# Reshaping a minibinder against an archaeal SprT-like protein

The target was a SprT-like domain-containing protein from Archaea, possibly just one domain of it: MKMTTKIDIENIKSKVIDLTKVDSIKILTKKIRAIAYYDWEKDLIVINEDIFKNVSEDCLTYIIVHEVIHKLTNTKGHGAKFLNKLLSIYSMDEITKYETEIYSAIQKSNLRTKLL

The starting design was a 90-residue helical minibinder: MSPYELAKAQLLYALQRVKNHMELGLLDKKKMKDALKDLYDILKSNKKFPPTKKHKKMIKEVAKTKDPKEYYEKFKPLIDDLIEYAKKLN

Co-folded model of the target and the binder:
């Protein structure tokens, strides 16, 4: 597993901490078959490195918050408990914007072959 | 935001995310099952949703399917149909 040098990752961590009120977060980028996930055993957020490189900083903040919410709500899925928390942080318009940006990044890259 | 407006937003979010991930090939059978449970729970959560008996029945039918290929073949039309249902919500 490779721990990469993070470009401006501390600014992103600060924004995530402000939005979610967690004490700290640990982030790793690597090649994975998902956009991101929360590793419960390691208390670690894992982000697809190709997504990390191809989305805006605000969209990356959104992706990380999304995974932190799984931790905060103790949820693995996207049920009402998860979505109540997400909607308390982001408006539906913001969520739509960021989900669209993620989808566009995947469509414009080799990610579809690797993720499929 | 009213309880109904929240439930509608939750439905739209769930459907948007599922459709995007489905089109990108990011869903296996387990993830499809989790999505159906979430959708069923949202549809059940608020009585102001227009009648959805058809969709609840379709969810149960897909959920009992064992073969992953058949599961997806039933899952996709269900999601498309639910998206059309959601577009008509006030």
């Amino acid at each position: 597993m490779k721990m990469t040098t993070k470009i401006d990752i501390e600014n992103i961590k600060s924004k995530v901490i402000d939005l979610t009120k967690v004490d700290s977060i640990k982030i790793l980028t690597k090649k994975i078959r998902a956009i991101a996930y929360y590793d419960w055993e390691k208390d670690l957020i894992v982000i697809n490195e190709d997504i990390f490189k191809n989305v805006s900083e605000d969209c990356l903040t959104y992706i990380i918050v999304h995974e932190v919410i799984h931790k905060l709500t103790n949820t693995k899925g996207h049920g009402a408990k998860f979505l109540n928390k997400l909607l308390s942080i982001y408006s539906m318009d913001e969520i739509t914007k960021y989900e669209t940006e993620i989808y566009s990044a995947i469509q414009k890259s080799n990610l579809r072959t690797k993720l499929l | 935001m009213s309880p109904y407006e929240l439930a509608k937003a939750q439905l739209l979010y769930a459907l948007q995310r599922v459709k995007n991930h489905m089109e990108l090939g990011l869903l296996d059978k387990k993830k499809m099952k989790d999505a159906l449970k979430d959708l069923y729970d949202i549809l059940k959560s608020n009585k102001k949703f227009p009648p959805t008996k058809k969709h609840k029945k379709m969810i149960k039918e897909v959920a009992k399917t064992k073969d992953p290929k058949e599961y997806y073949e039933k899952f996709k039309p269900l999601i498309d149909d639910l998206i059309e249902y959601a577009k008509k919500l006030n």

The site combined several target helices with a loop carrying His78 and Gly79. The binder's first helix lay across a hydrophobic patch formed by target Leu83, Leu86, Met92 and Ile95, then ran past Glu99 to Tyr103 and Ile106. Its second helix met the loop.

All structures here, and all verdicts on whether binding rose, fell or held, were computed rather than measured. Each candidate was made from the best design so far, called the working design, and compared with it.

1. Tyr13→Ser changed a residue on the binder's first helix that hydrogen-bonded to target His66 and rested against Leu83, Leu86, Met92 and Ile95. The predicted result was a large setback. The candidate had no reliable bound position, probably because serine is far too small to cover the hydrophobic patch.

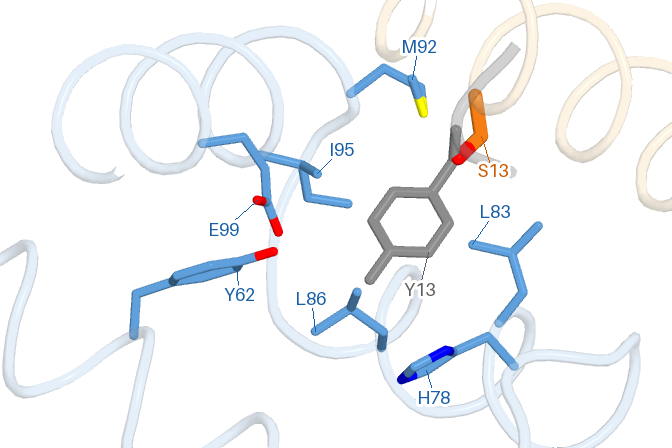
Binder Tyr13→Ser, with the old side chain in gray, the new one in orange, and target residues including Leu83, Leu86, Met92 and Ile95 in blue. Dashes in these pictures mark polar contacts in a single prediction; the text goes by what most predictions agree on, which may be fewer bonds.

2. Arg17→Tyr, one turn along the helix, replaced an arginine that leaned on target His78 and formed a salt bridge with Glu99. Incorporating it left predicted affinity about the same, and the working design stayed. The tyrosine only grazed Glu99, which suggested that the salt bridge was dispensable, at least with another large side chain in place.

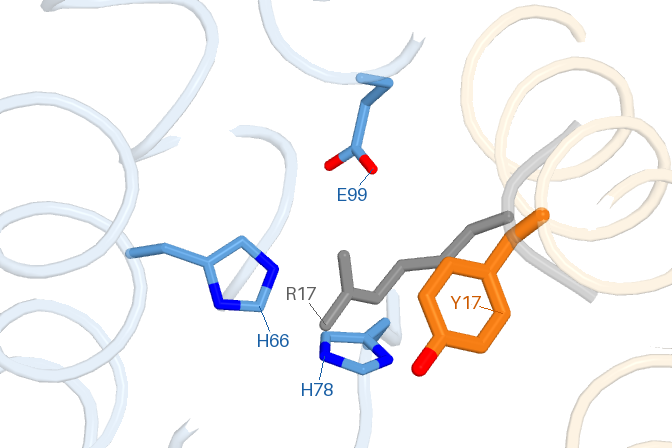
Binder Arg17→Tyr with target His66, His78 and Glu99.

3. Tyr13→Lys put a long, charged side chain where the binder's ring had met target His66 and the hydrophobic patch. This candidate was predicted to engage the target less tightly than the working design, and it could not be placed with confidence. The loss was smaller than with serine, perhaps because lysine's carbon chain offers some nonpolar surface, although its charge suits the patch poorly.

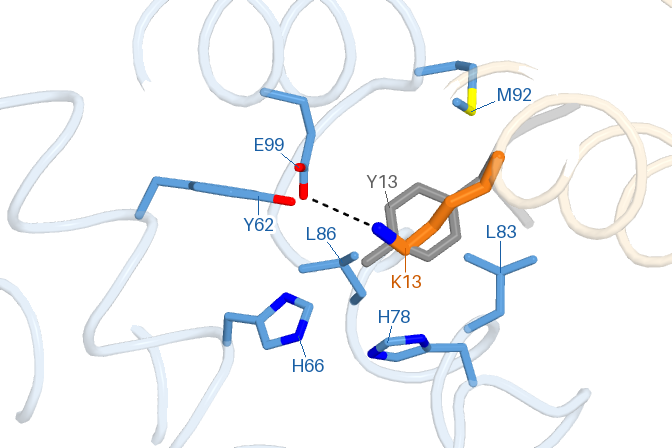
Binder Tyr13→Lys with target residues including His66, Leu83, Met92 and Glu99.

4. Glu23→Gln and Ile42→Thr came together. On the binder's first helix, Glu23 had hydrogen-bonded to target Tyr103, while Ile42 on the second had just brushed Leu83. The pair amounted to a neutral change in the prediction and was not kept. Neither new residue held a steady target contact, so the original interactions apparently contributed little.

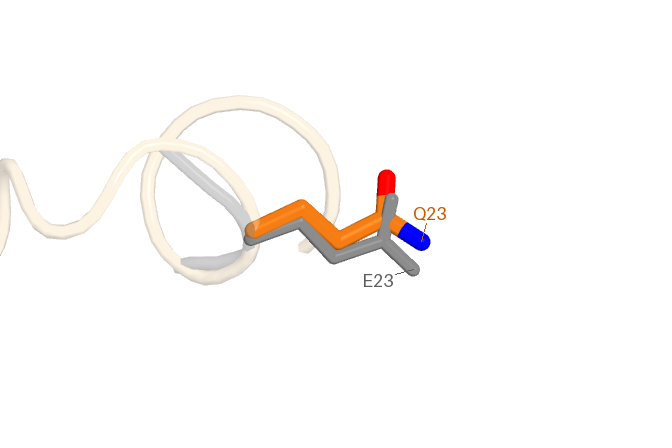
Binder Glu23→Gln, with the old binder overlaid on the new pose and no target residue near enough to draw.

5. Asn20→Ala and Leu24→Phe altered two first-helix residues that lay against target Tyr103, with Leu24 also reaching Ile106. Incorporating both made little difference to modelled affinity, and the working design stood. Both new residues still met Tyr103, while Phe24 traded target Ile106 for Ser104 and Gln107. This end of the site seemed to accept different shapes, though opposing effects could have cancelled.

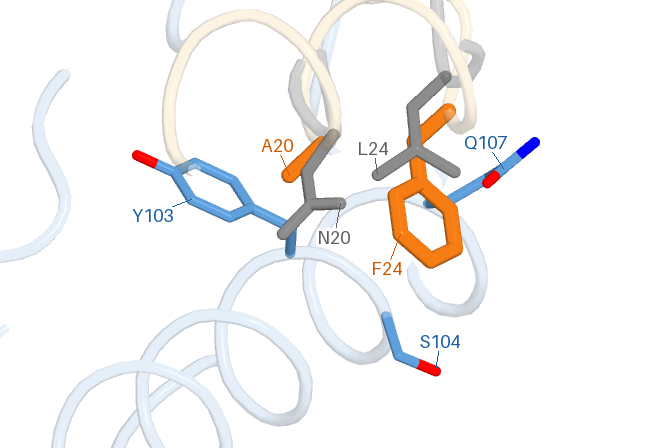
Binder Asn20→Ala and Leu24→Phe with target Tyr103, Ser104 and Gln107, the old binder overlaid on the new pose.

6. Tyr13→Asp swapped the binder's ring, with its bond to target His66 and its hydrophobic packing, for a short acid. The candidate was expected to bind far less tightly than the working design. No convincing complex emerged. Aspartate probably shared serine's lack of reach, and a carboxylate is also costly to strip of water among leucines.

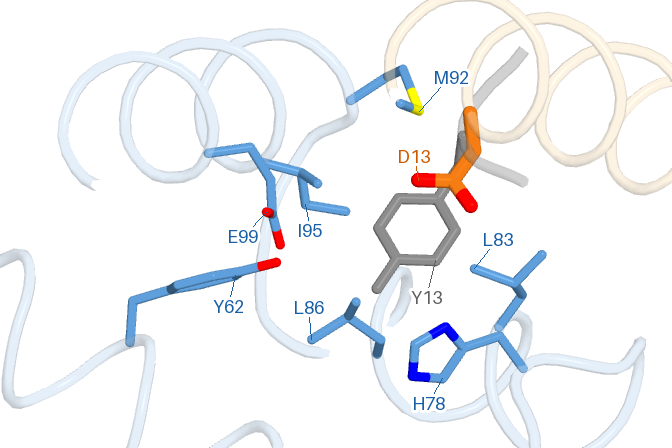
Binder Tyr13→Asp with target residues including Leu83, Leu86, Ile95 and Glu99.

7. Gln10→Thr shortened a first-helix residue that hydrogen-bonded to the backbone of target Ala80 and touched both Ala80 and Leu83. The computed verdict was neutral, so the replacement was not carried forward. Thr10 kept only Leu83, and the binder shifted. Its Tyr13 switched hydrogen-bond partners from target His66 to Glu99, its Asp38 met Gly77, and its Asp41 bonded to the Ala80 backbone. These new contacts may have offset the lost ones.

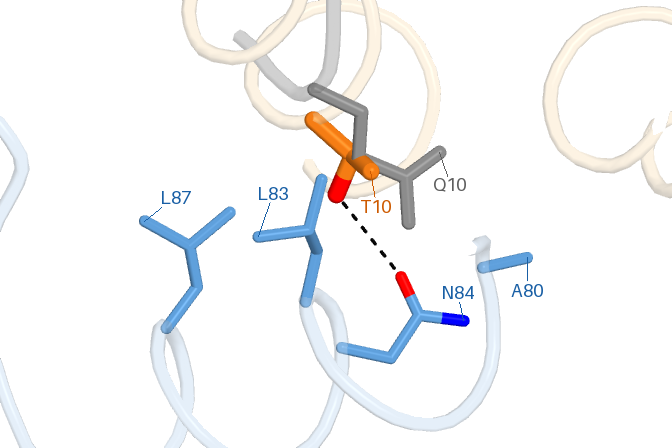
Binder Gln10→Thr with target Ala80, Leu83, Asn84 and Leu87.

8. Gln10→Phe placed an aromatic ring where the binder's glutamine had met target Ala80 and Leu83. Incorporating it reduced predicted affinity, and the binding arrangement became uncertain. Since threonine had given up the same backbone hydrogen bond without penalty, the ring's bulk was the likelier cause.

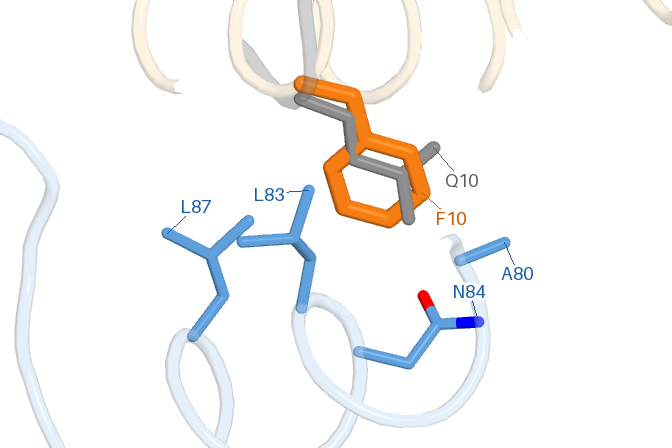
Binder Gln10→Phe with target Ala80, Leu83, Asn84 and Leu87.

9. Gln10→Tyr replaced the same glutamine, bonded to target Ala80, with a ring capable of hydrogen bonding. The binder bearing it was modelled as holding the target less tightly than the working design. Again there was no dependable pose. The hydroxyl offered no rescue, consistent with too little room for a rigid ring against this target helix.

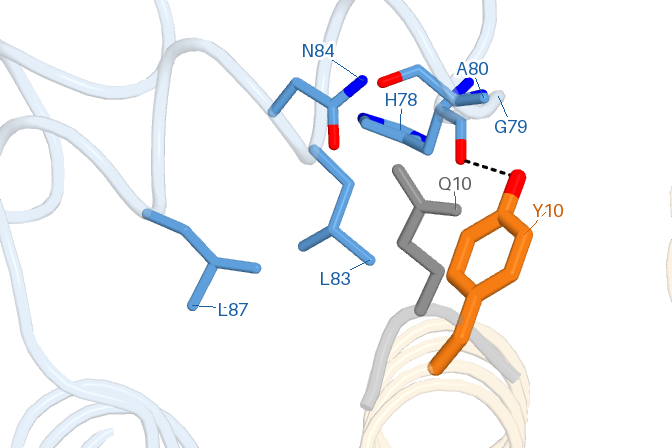
Binder Gln10→Tyr with target residues including Gly79, Ala80, Leu83 and Asn84.

10. Arg17→Gln and Leu24→Lys changed the binder's arginine beside target His78 and Glu99 and its leucine against Tyr103 and Ile106. Together they were a predicted setback, with no trustworthy pose to inspect. Shortening the first side chain or bringing charge to the second's nonpolar contact could each have hurt, and this candidate could not separate them.

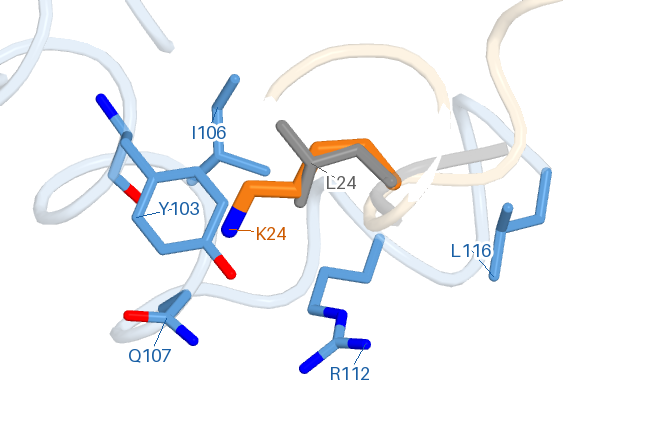
Binder Leu24→Lys overlaid on the earlier pose, with target residues including Tyr103, Ile106 and Arg112.

11. Ala9→Leu enlarged a first-helix residue that only just reached target Leu87 and Met92. Incorporating it did not appreciably alter computed affinity, and alanine stayed. Leu9 did settle against both residues, a sensible hydrophobic match, but more packing at this edge of the patch apparently added little.

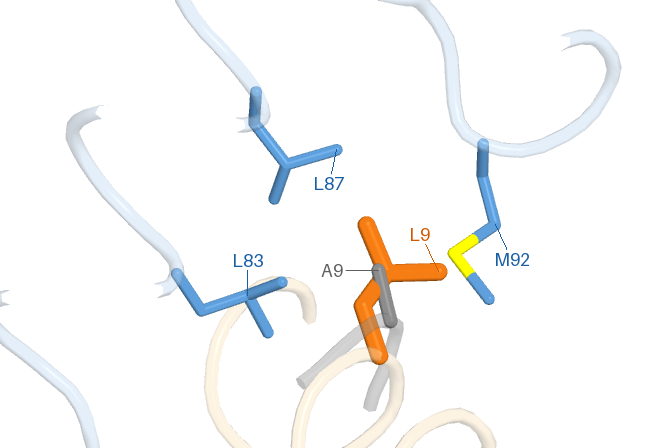
Binder Ala9→Leu with target Leu83, Leu87 and Met92.

12. Tyr4→Phe and Pro77→Lys changed the binder's first and fourth helices, at positions with no lasting target contact. The candidate was predicted to engage the target more tightly, and it became the working design. Neither new residue made a steady contact, but binder Ala9 now rested on target Leu87, and binder Asp41 met Gly79 and hydrogen-bonded to the Ala80 backbone. Removing a proline from a helix may have steadied the fold, though neither replacement was tested alone.

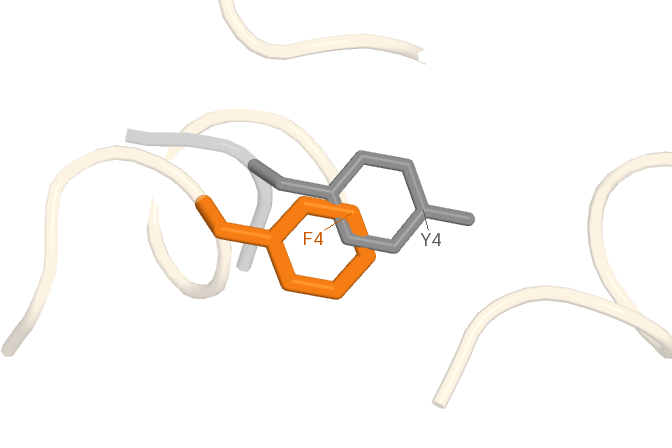
Binder Tyr4→Phe, with no target residue near enough to draw.

13. Met22→Tyr replaced a first-helix residue that had no steady contact with the target. The prediction was a large improvement, and the replacement was carried forward. Tyr22 made no steady contact either. Elsewhere, binder Tyr13 picked up packing against target His78 and Met92, and binder Gln16 gained a hydrogen bond to Thr96. The ring may have adjusted how the first helix sat in the fold, but the contacts alone did not explain so large a gain.

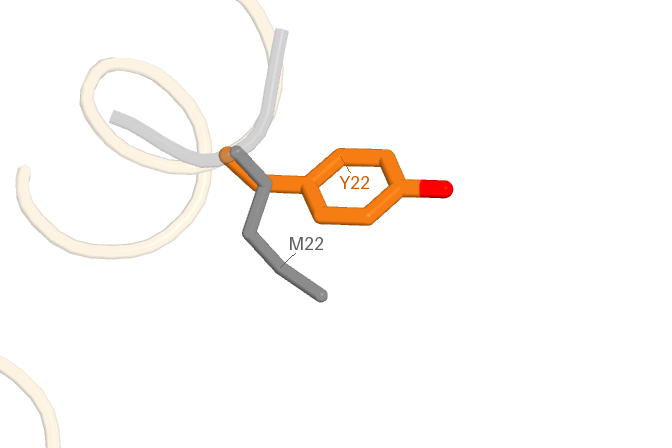
Binder Met22→Tyr, with no target residue in drawing range.

14. Arg17→Gln now came alone, in a working design where the arginine lay against target His78 without the Glu99 salt bridge. Incorporating it sharply reduced predicted affinity, so it was dropped. Gln17 hydrogen-bonded to target Tyr103 instead. Binder Gln10 lost a hydrogen bond to target Asn84, binder Tyr13 lost Leu86, and binder Leu6 moved from Leu87 to Asn84. Given tyrosine's neutral result in the starting design, size may have mattered more than charge in seating this helix.

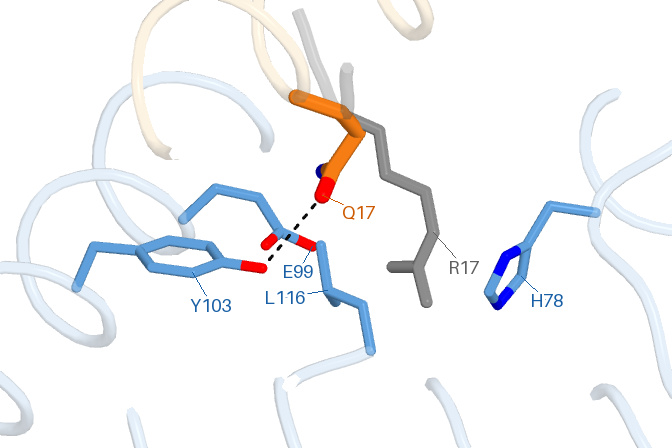
Binder Arg17→Gln with target His78, Glu99, Tyr103 and Leu116.

15. Tyr85→Asn changed a fourth-helix residue with no persistent target contact. The binder bearing it was expected to hold the target more tightly and became the working design. Asn85 also stayed off the interface. Binder Gln16 gained packing on target Glu99, while binder Leu6 lost Leu87, Gln10 lost its packing on Ala80, and His21 lost a hydrogen bond to Tyr103. These changes offered no clear explanation for the gain.

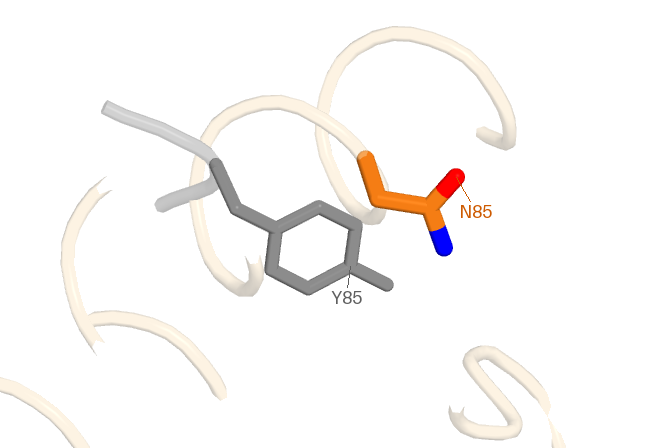
Binder Tyr85→Asn, with the old binder overlaid on the new pose and no target residue close enough to show.

16. Asp38→Gln lengthened and neutralized a second-helix residue that sat against target His78 and hydrogen-bonded to its backbone. The computed outcome was a large setback, and aspartate stayed. Gln38 held no steady contact, and the binder shifted. Its Arg17 regained the salt bridge to target Glu99, but its Ala9 lost Leu87 and its Asp41 lost both Gly79 and Ala80. A short carboxylate is well suited to accepting a backbone hydrogen bond, and this one probably anchored the second helix to the loop.

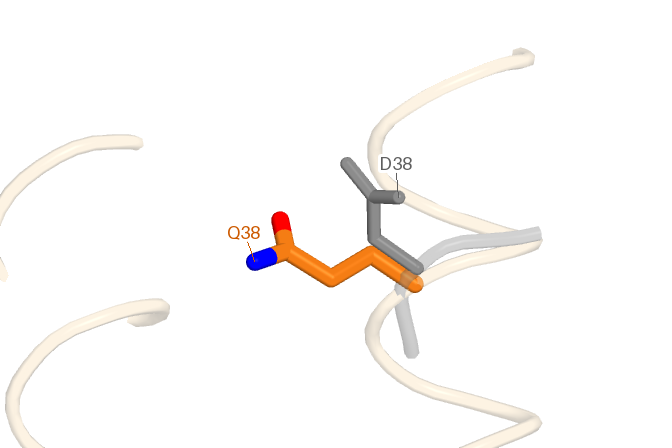
Binder Asp38→Gln, with the old binder overlaid on the new pose and no target residue near enough to draw.

The best design was candidate 15, carrying Tyr4→Phe, Met22→Tyr, Pro77→Lys and Tyr85→Asn. It had a confidently modelled interface and was predicted to bind far better than the start. Its sequence was: MSPFELAKAQLLYALQRVKNHYELGLLDKKKMKDALKDLYDILKSNKKFPPTKKHKKMIKEVAKTKDPKEYYEKFKKLIDDLIENAKKLN

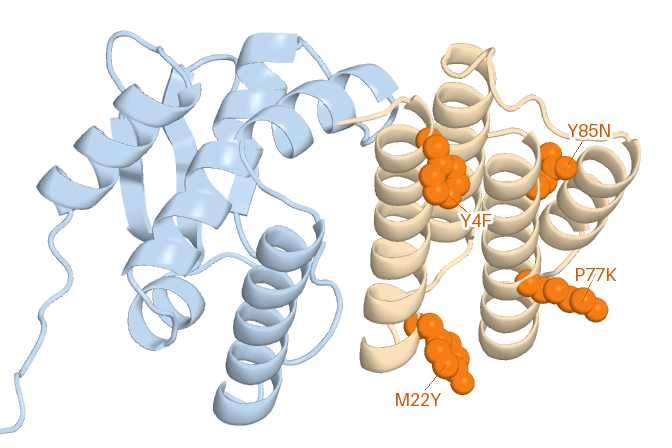
The final complex, with the target in pale blue, the binder in pale orange and the side chains that differ from the start as orange spheres.

Against this target, the predictions favored a large aromatic residue at binder position 13, where tyrosine covered target His78, Leu83, Leu86, Met92 and Ile95. They also favored aspartate at 38 against the His78 backbone, accompanied by binder Asp41 at Gly79 and Ala80. Binder position 17 suited a large side chain such as arginine, and position 10 a modest polar one, glutamine or threonine. Binder positions 9, 20, 23, 24 and 42 tolerated some variation, although lysine at 24 belonged to a losing pair.

The choices to avoid were small or charged residues at 13, aromatic rings at 10, and glutamine at 17 or 38. Every predicted gain came from positions with no steady target contact, so the results favored preserving the interface anchors while refining the helices that held them in place.